Designing a minibinder against a TfoX N-terminal domain-containing protein

The target, a TfoX N-terminal domain-containing protein from Xanthomonadales, or possibly one domain of it: MPRDRAIDLFRTVATHHGVKWTYDDSPKFGSNALRANGKIYAALTRSHRLLLKLPPARVKELLDGKRAEPMESGGRVMNGWITLTPDHADAWTALSDEARAFATTQTKRKRKSP

The starting binder, 79 residues long: NEEEEEEEEEELEIEKDALFLAIIDLRDDIKSSRAPRKKKRFFLRMLNRLERLLDKAKNLKELRIIKRGFKLVKRFFNQ

Computed backbone of the complex, before any changes:
């Protein structure tokens, strides 16, 4: 079943990132998401797709190469987000690594004070 | 009928996912902004409330109301 495959793939990603994750069938916001430095970089959607936050240039590269799909709503493409179906299962872990790295490198403010 | 109900349910799920991402993006923008700490806390609390409403939305009518609330929060933060 596509739902079960997506759950298994996302669990594999979470385990790879050292997160003990359990699928939450409830409608709770953010329960099926991975965070680095307080930022969500990956999430499993209710439509059983992996959402990843990546640098805009990387997103364009992936979409142009048909390695990922855009996230669209109302005819608008959401900048900085890609979607992956289980059909791209071989890419879930690698691109999730990229998303985690992006979330980590964007975080500053730990010791900076304007 | 059954076909219309399935279309409405699929559309609802897609649109809920999209609003979820928009909230994530705005939350990240607020966190990384140079806005005063109290302003950040106020708008982050507004987004938390919108997220809870989004979790409970059962139809496109409810979702539309939440979308309007989100647009206002985004507009006022960016003022």
């Amino acid at each position: 079943m596509p739902r079960d495959r997506a759950i298994d793939l996302f669990r594999t990603v979470a385990t790879h990132h050292g997160v003990k994750w359990t699928y939450d069938d409830s409608p709770k916001f953010g329960s099926n998401a991975l965070r680095a430095n307080g930022k969500i970089y990956a999430a499993l959607t209710r439509s059983h797709r992996l959402l990843l936050k990546l640098p805009p240039a990387r997103v364009k590269e992936l979409l142009d190469g048909k390695r990922a799909e855009p996230m669209e709503s109302g005819g608008r493409v959401m900048n900085g987000w890609i979607t992956l179906t289980p059909d791209h299962a071989d890419a879930w872990t690698a691109l999730s690594d990229e998303a985690r790295a992006f979330a980590t490198t964007q975080t500053k403010r730990k010791r900076k004070s304007p | 009928n059954e076909e219309e109900e399935e279309e409405e349910e699929e559309e609802l799920e897609i649109e809920k996912d999209a609003l979820f991402l928009a909230i994530i993006d705005l939350r990240d923008d607020i966190k990384s902004s140079r806005a005063p700490r109290k302003k950040k806390r106020f708008f982050l609390r507004m987004l938390n409330r919108l997220e809870r409403l989004l979790d409970k939305a059962k139809n496109l009518k409810e979702l539309r109301i939440i979308k309007r609330g989100f647009k206002l929060v985004k507009r006022f933060f960016n003022q």

The target offers a hydrophobic patch of Leu51, Met71, Met78 and Trp81, with Ile40 and Phe29 nearby. Its polar Thr45, Ser47 and Ser73 also belong to the site, along with several lysines and arginines. The binder's first helix makes most of the contacts, placing Leu21 on the patch, while its second helix meets the target's Phe29 loop.

All structures and outcomes here come from computation, not experiment. Each mutant is made from, and compared with, the best design so far, called the parent sequence. Substitutions are always in the binder.

What happens on changing glutamate 15 to proline and leucine 21 to glutamine, both in the first helix?

Prediction: The mutant is expected to be a much weaker binder. In the parent, Glu15 hydrogen-bonds to target Ser73 and Leu21 rests on the hydrophobic patch; the mutant cannot be placed reliably. Proline may distort the helix and glutamine may be too polar for the patch, but their effects cannot be separated.

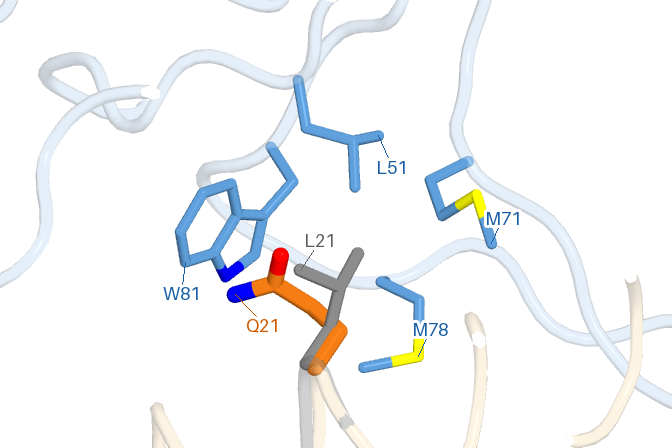
Leucine 21 to glutamine, overlaid on the earlier pose, with the old side chain gray, the new one orange and target Leu51, Met71, Met78 and Trp81 blue. Throughout, dashed lines are the polar contacts of just the one model drawn; only those that persist from model to model count as bonds in the text.

What about aspartate 17 to histidine in the first helix, with glutamate 51 to glycine in the second?

Prediction: A weaker binder is expected, with an uncertain pose. The parent's Asp17 touches target Thr45 and hydrogen-bonds to target Ser47, while its Glu51 lies against target Phe29. Histidine may fit those hydroxyl groups poorly, and glycine may loosen its helix.

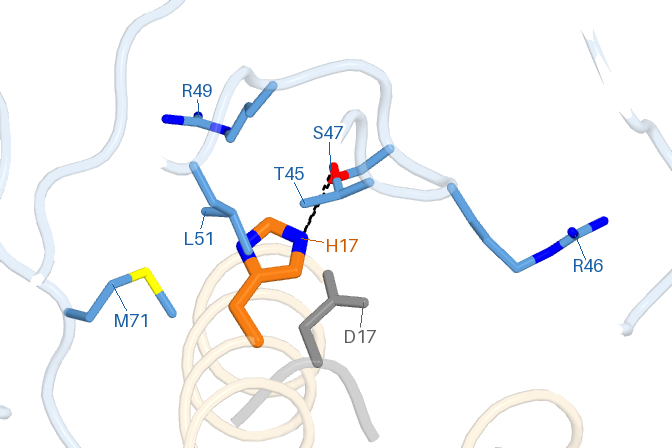
Aspartate 17 to histidine, near target Thr45, Arg46 and Ser47.

How does phenylalanine 20 to tyrosine in the first helix fare alongside arginine 64 to lysine in the third?

Prediction: This mutant is expected to be a stronger binder, and it becomes the parent sequence. Either ring at position 20 sits against target Phe29, and neither residue at 64 keeps a contact with the target. The contacts do not explain the gain.

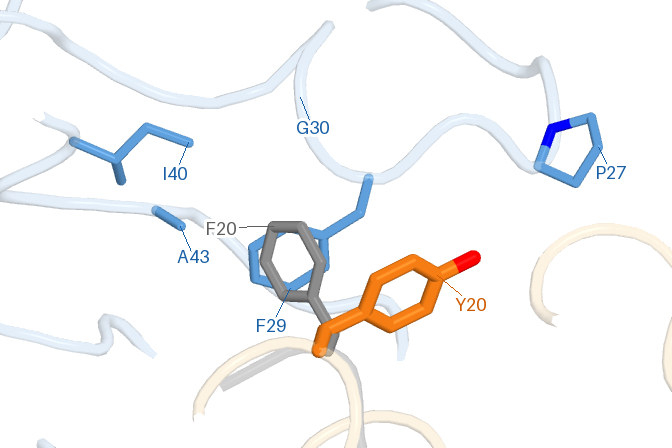
Phenylalanine 20 to tyrosine, near target Pro27, Phe29 and Ile40.

What follows from isoleucine 14 to leucine and alanine 22 to leucine, both in the first helix?

Prediction: The pair is expected to give a weaker binder. Position 14 trades a faint touch on target Met71 and Glu72 for one on target Ser47. Binder Leu22 presses against target Met78, which alanine only grazed, so added packing does not guarantee improvement.

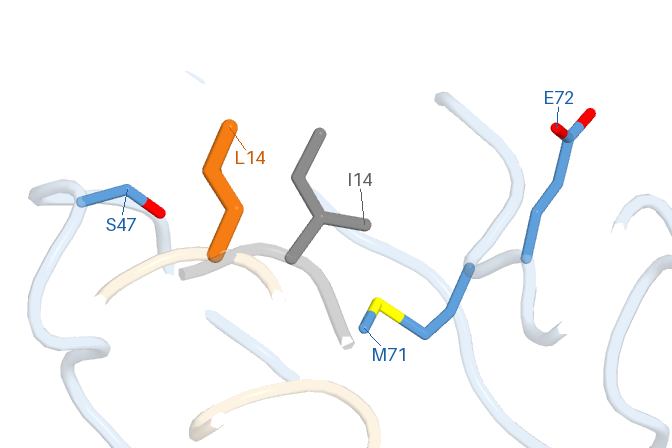
Isoleucine 14 to leucine, near target Ser47, Met71 and Glu72.

What does lysine 67 to arginine, in the third helix, do alone?

Prediction: It is expected to make a weaker binder. Lysine skims target Ser73, whereas arginine lies against target Gly74, and binder Leu21 gains contact with target Phe29. These changes leave the decline unexplained.

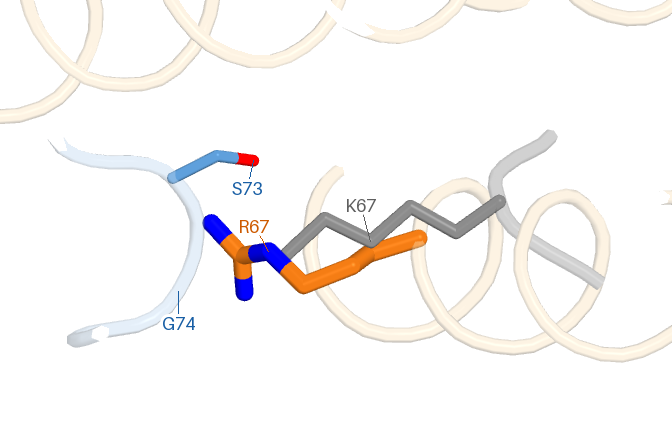
Lysine 67 to arginine, beside target Ser73 and Gly74.

What if all three helices change, with isoleucine 14 to tryptophan, aspartate 55 to tyrosine and lysine 67 to histidine?

Prediction: The expectation is a weaker binder. The original residues only brush the target, near its Met71, Phe29 and Ser73 respectively, and the mutant has no dependable pose. The new rings may be hard to accommodate, though none can be singled out.

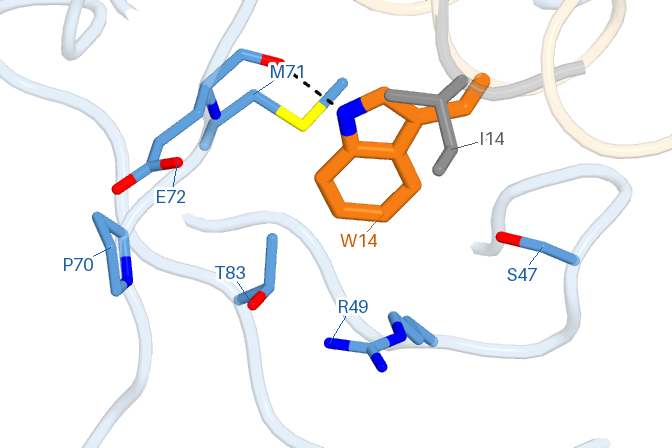
Isoleucine 14 to tryptophan, near target Arg49, Met71 and Glu72.

How does leucine 72 to isoleucine, in the third helix, compare?

Prediction: Binding is expected to stay about the same, and the parent sequence is kept. Neither side chain engages the target consistently, although binder Glu13 loses contact with target Arg46.

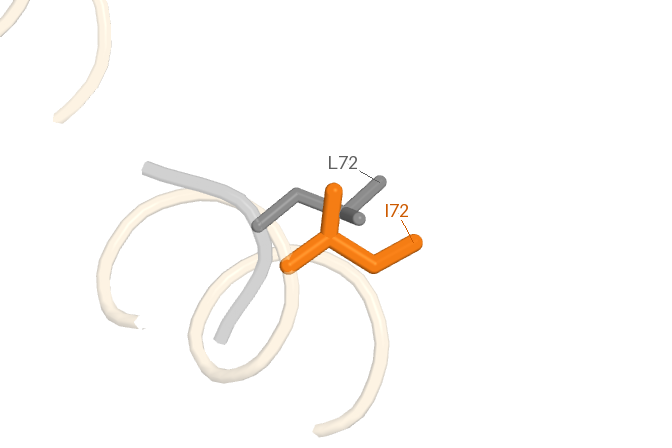
Leucine 72 to isoleucine, with no target residue close enough to show.

What comes of isoleucine 24 to alanine, asparagine 48 to aspartate and lysine 67 to arginine, one in each helix?

Prediction: Together they are expected to make a stronger binder, and all three are carried forward. Binder Ile24 lay against target Phe29, Ile40 and Trp81; alanine just reaches the first two. Position 48 has no lasting contact before or after, while binder Arg67 hydrogen-bonds to target Ser73 and touches Gly74 beside it.

Elsewhere, binder Asp17 gains hydrogen bonds to target Thr45 and Ser47, binder Leu21 exchanges target Met71 for Phe29, and binder Asp25 loses its bonds to target Lys53 and Trp81. A smaller residue at 24 may let the helix settle differently, but no substitution can take sole credit. Notice that Arg67 was unfavorable alone.

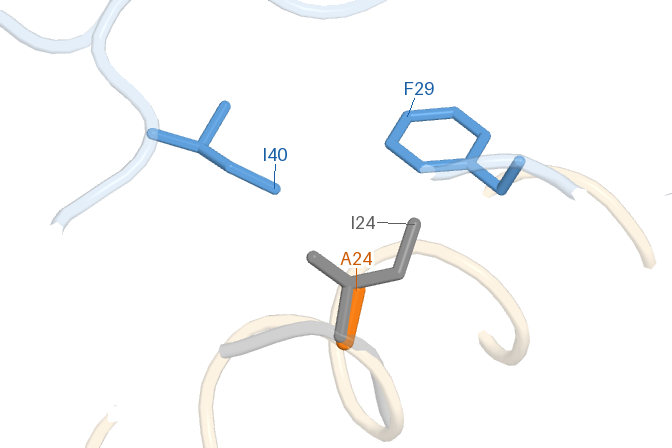
Isoleucine 24 to alanine, with the old binder overlaid on the new pose, near target Phe29 and Ile40.

What is the effect of glutamate 15 to valine?

Prediction: A much weaker binder is expected. Glutamate contacts target Ser73 and hydrogen-bonds to the backbone of target Gly74, while valine hardly reaches target Glu72 and Ser73. Binder Glu13 also loses a salt bridge to target Arg46, although packing on target Met71 increases. Valine's side chain cannot hydrogen-bond and suits helices less well, and both may matter.

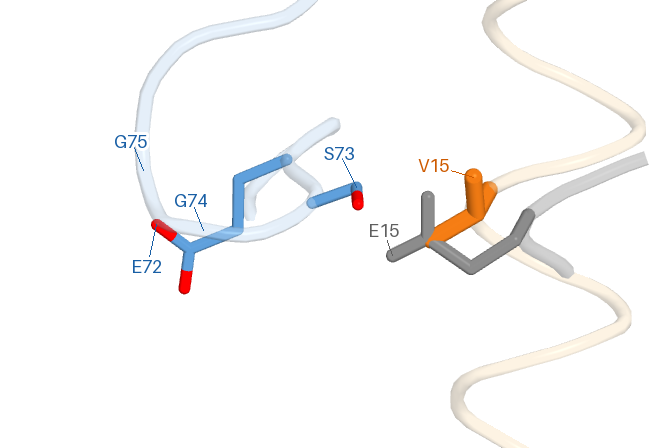
Glutamate 15 to valine, beside target Glu72, Ser73 and Gly74.

What about glutamate 10 to arginine, aspartate 17 to asparagine and serine 32 to glycine, all along the first helix?

Prediction: This mutant is expected to be a far weaker binder, and its placement is unreliable. In the parent, Glu10 grazes target Arg49, Asp17 bonds to target Thr45 and Ser47, and Ser32 has no stable partner. Repulsion between arginines, lost charge at 17 or a more flexible helix could each contribute.

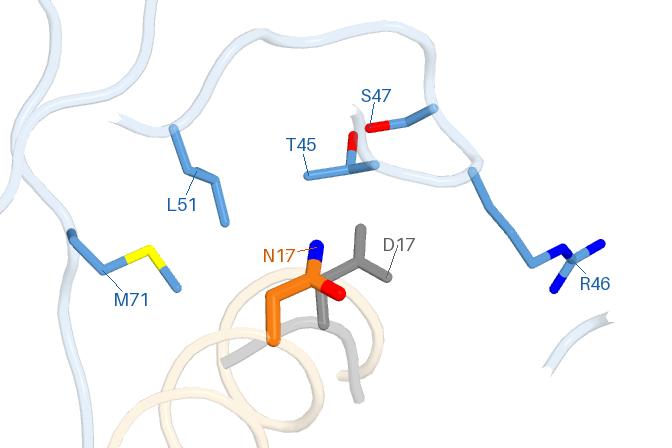
Aspartate 17 to asparagine, near target Thr45, Arg46 and Ser47.

How does alanine 24 to aspartate fare?

Prediction: It is expected to be a much weaker binder. Aspartate forms a salt bridge with target Arg35, but binder Asp17 loses its hydrogen bonds to target Thr45 and Ser47. A charge probably sits poorly where alanine lightly touched the target's nonpolar Phe29 and Ile40.

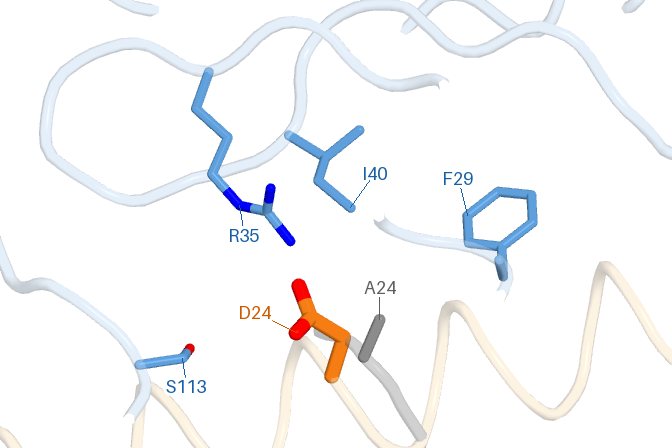
Alanine 24 to aspartate, near target Phe29, Arg35 and Ile40.

And one position along, aspartate 25 to methionine?

Prediction: A stronger binder is expected, and this becomes the parent sequence. Aspartate's salt bridge and backbone hydrogen bond to target Lys39 give way to methionine lying against target Trp81. A flexible, nonpolar chain plausibly suits that broad ring. Among other adjustments, binder Ala24 settles onto target Phe29 and binder Asp48 pairs with target Lys28.

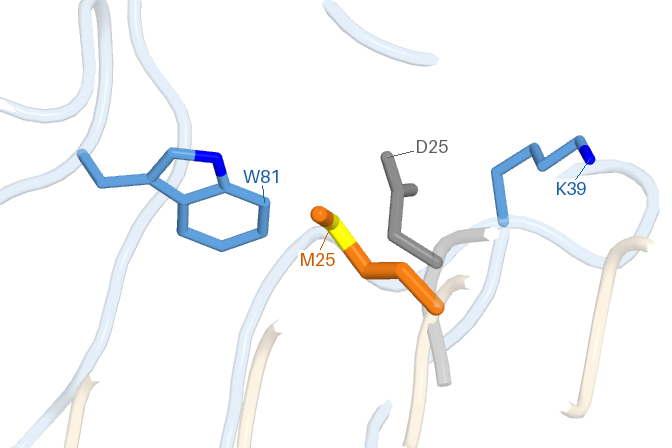
Aspartate 25 to methionine, near target Lys39 and Trp81.

What does isoleucine 14 to leucine do by itself in this parent?

Prediction: The mutant is expected to be a stronger binder, so Leu14 is kept. Isoleucine only skimmed target Met71 and Glu72, whereas leucine rests against target Arg49, perhaps because its branching fits that long side chain better. The earlier, unfavorable mutant with Leu14 had a different parent and also carried Leu22; either could explain the contrast.

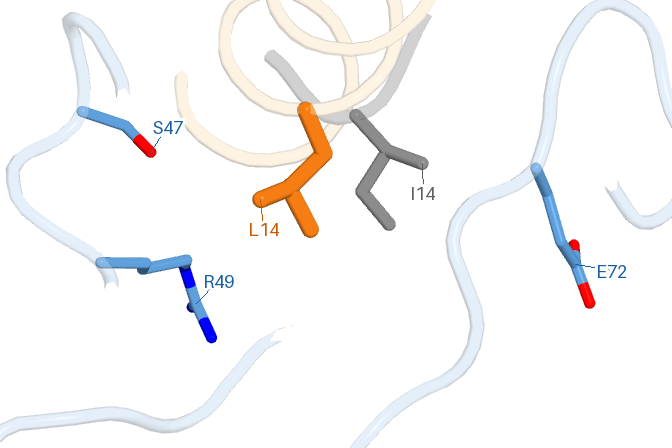
Isoleucine 14 to leucine, near target Ser47, Arg49 and Glu72.

What results from aspartate 28 to tyrosine in the first helix, plus arginine 67 to histidine?

Prediction: The expected result is a much weaker binder, with no trustworthy pose. The parent's Asp28 forms a salt bridge with target Arg35, and its Arg67 hydrogen-bonds to target Ser73. Tyrosine lacks the charge and histidine has less reach, so either or both may be responsible.

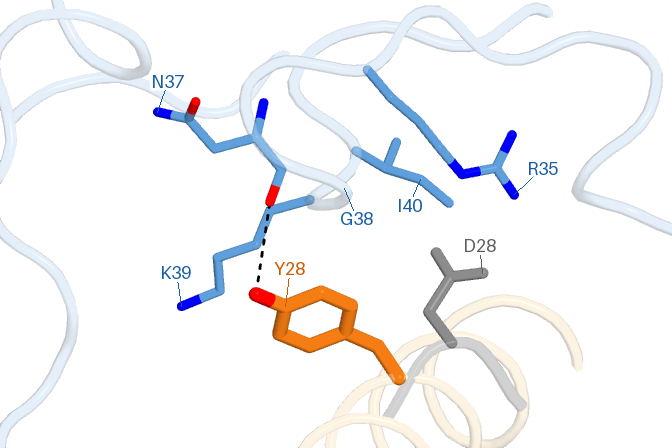
Aspartate 28 to tyrosine, near target Arg35, Gly38 and Lys39.

What if alanine 22 to leucine joins arginine 34 to lysine, in a loop, and leucine 72 to isoleucine?

Prediction: Little change in binding is expected, and the parent sequence stands. Binder Leu22 again turns a faint touch on target Met78 into packing, without evident benefit. Positions 34 and 72 hold no persistent target contact in either form.

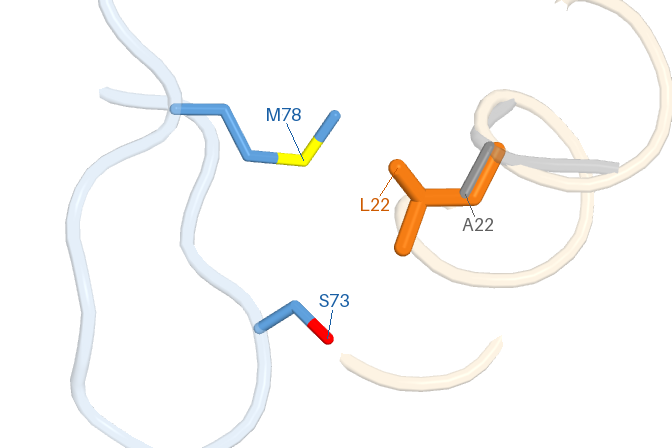
Alanine 22 to leucine, near target Ser73 and Met78.

How about glutamate 8 to arginine, early in the first helix?

Prediction: The mutant is expected to bind about as well as its parent and is not adopted. Neither residue has a steady partner on the target, which probably explains why the charge reversal is tolerated.

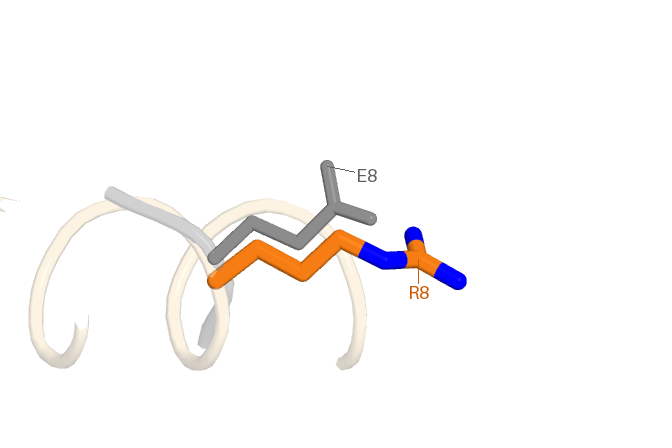
Glutamate 8 to arginine, with no target residue near enough to draw.

What happens with aspartate 17 to valine?

Prediction: It is expected to be a much weaker binder. Valine still touches target Thr45 and Met71 but cannot reproduce aspartate's hydrogen bonds to target Thr45 and Ser47. The binder shifts, and its Leu21 loses contact with target Leu51, suggesting that those bonds help position the helix.

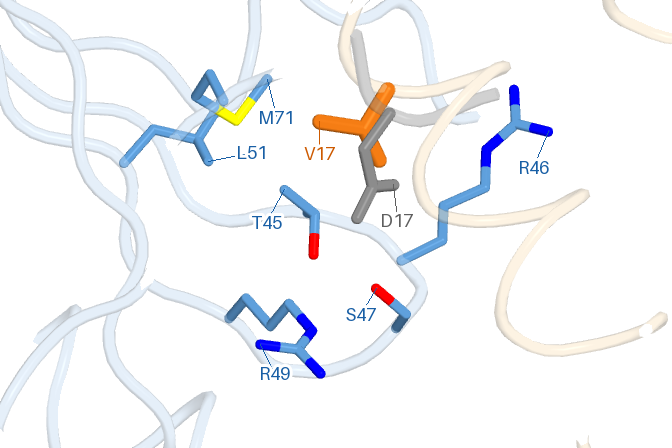
Aspartate 17 to valine, near target Thr45, Ser47, Leu51 and Met71.

What does alanine 24 to tryptophan do?

Prediction: A far weaker binder is expected. Tryptophan keeps alanine's contact with target Phe29 and adds target Ile40, but the pose moves, separating binder Asp17 from target Met71 and binder Arg27 from target Lys28. The ring is probably too large for this space.

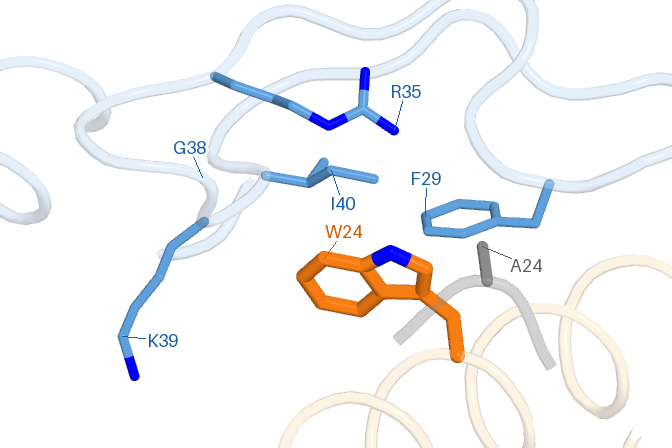
Alanine 24 to tryptophan, near target Phe29, Arg35 and Ile40.

What follows from returning aspartate 48 to asparagine?

Prediction: Binding is expected to be essentially unchanged, and Asp48 stays. Its salt bridge to target Lys28 fades to a light touch with asparagine, so that pairing seems to contribute little.

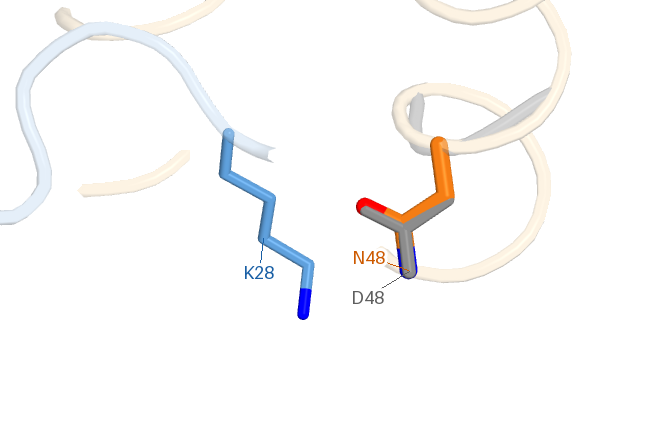
Aspartate 48 to asparagine, beside target Lys28.

The best design overall: NEEEEEEEEEELELEKDALYLAIAMLRDDIKSSRAPRKKKRFFLRMLDRLERLLDKAKNLKELKIIRRGFKLVKRFFNQ

It is expected to be a much stronger binder than the starting design. It carries isoleucine 14 to leucine, phenylalanine 20 to tyrosine, isoleucine 24 to alanine, aspartate 25 to methionine, asparagine 48 to aspartate, arginine 64 to lysine and lysine 67 to arginine.

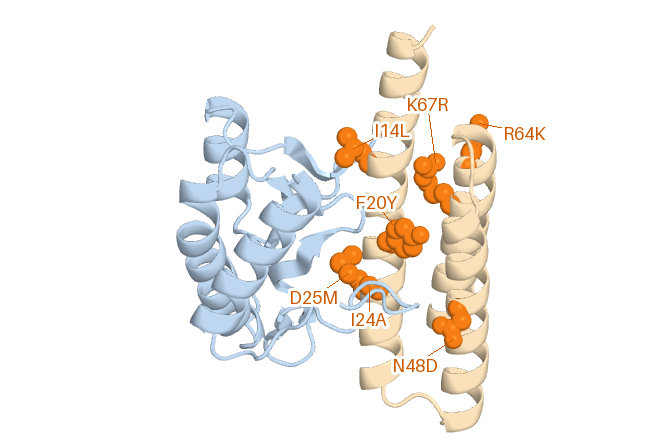
The whole final complex, with the target pale blue, the binder pale orange and side chains that differ from the start as orange spheres.

The predictions favor a first helix with a well-fitted nonpolar face: Leu21 on the target's hydrophobic patch, Met25 on target Trp81, Leu14 against target Arg49, and Tyr20 and a small, uncharged Ala24 against target Phe29. Of the retained substitutions, only Met25 and Leu14 show a predicted benefit on their own.

Around that face, they favor polar anchors, above all binder Asp17 bonded to target Thr45 and Ser47, and binder Glu15 bonded to the backbone of target Gly74. The binder's acidic Glu10, Asp28, Asp29 and Glu51 meet the target's Arg49, Arg35, Lys39 and Arg46 respectively, and binder Arg67 reaches target Ser73, though the separate value of these contacts is less certain.

The predictions argue against valine at binder position 15 or 17 and against negative charge or great bulk at 24. More tentatively, they discourage proline or glycine within the contacting helices and a polar residue at 21. A new salt bridge or extra packing appears to be a poor trade when it disturbs the anchors already in place.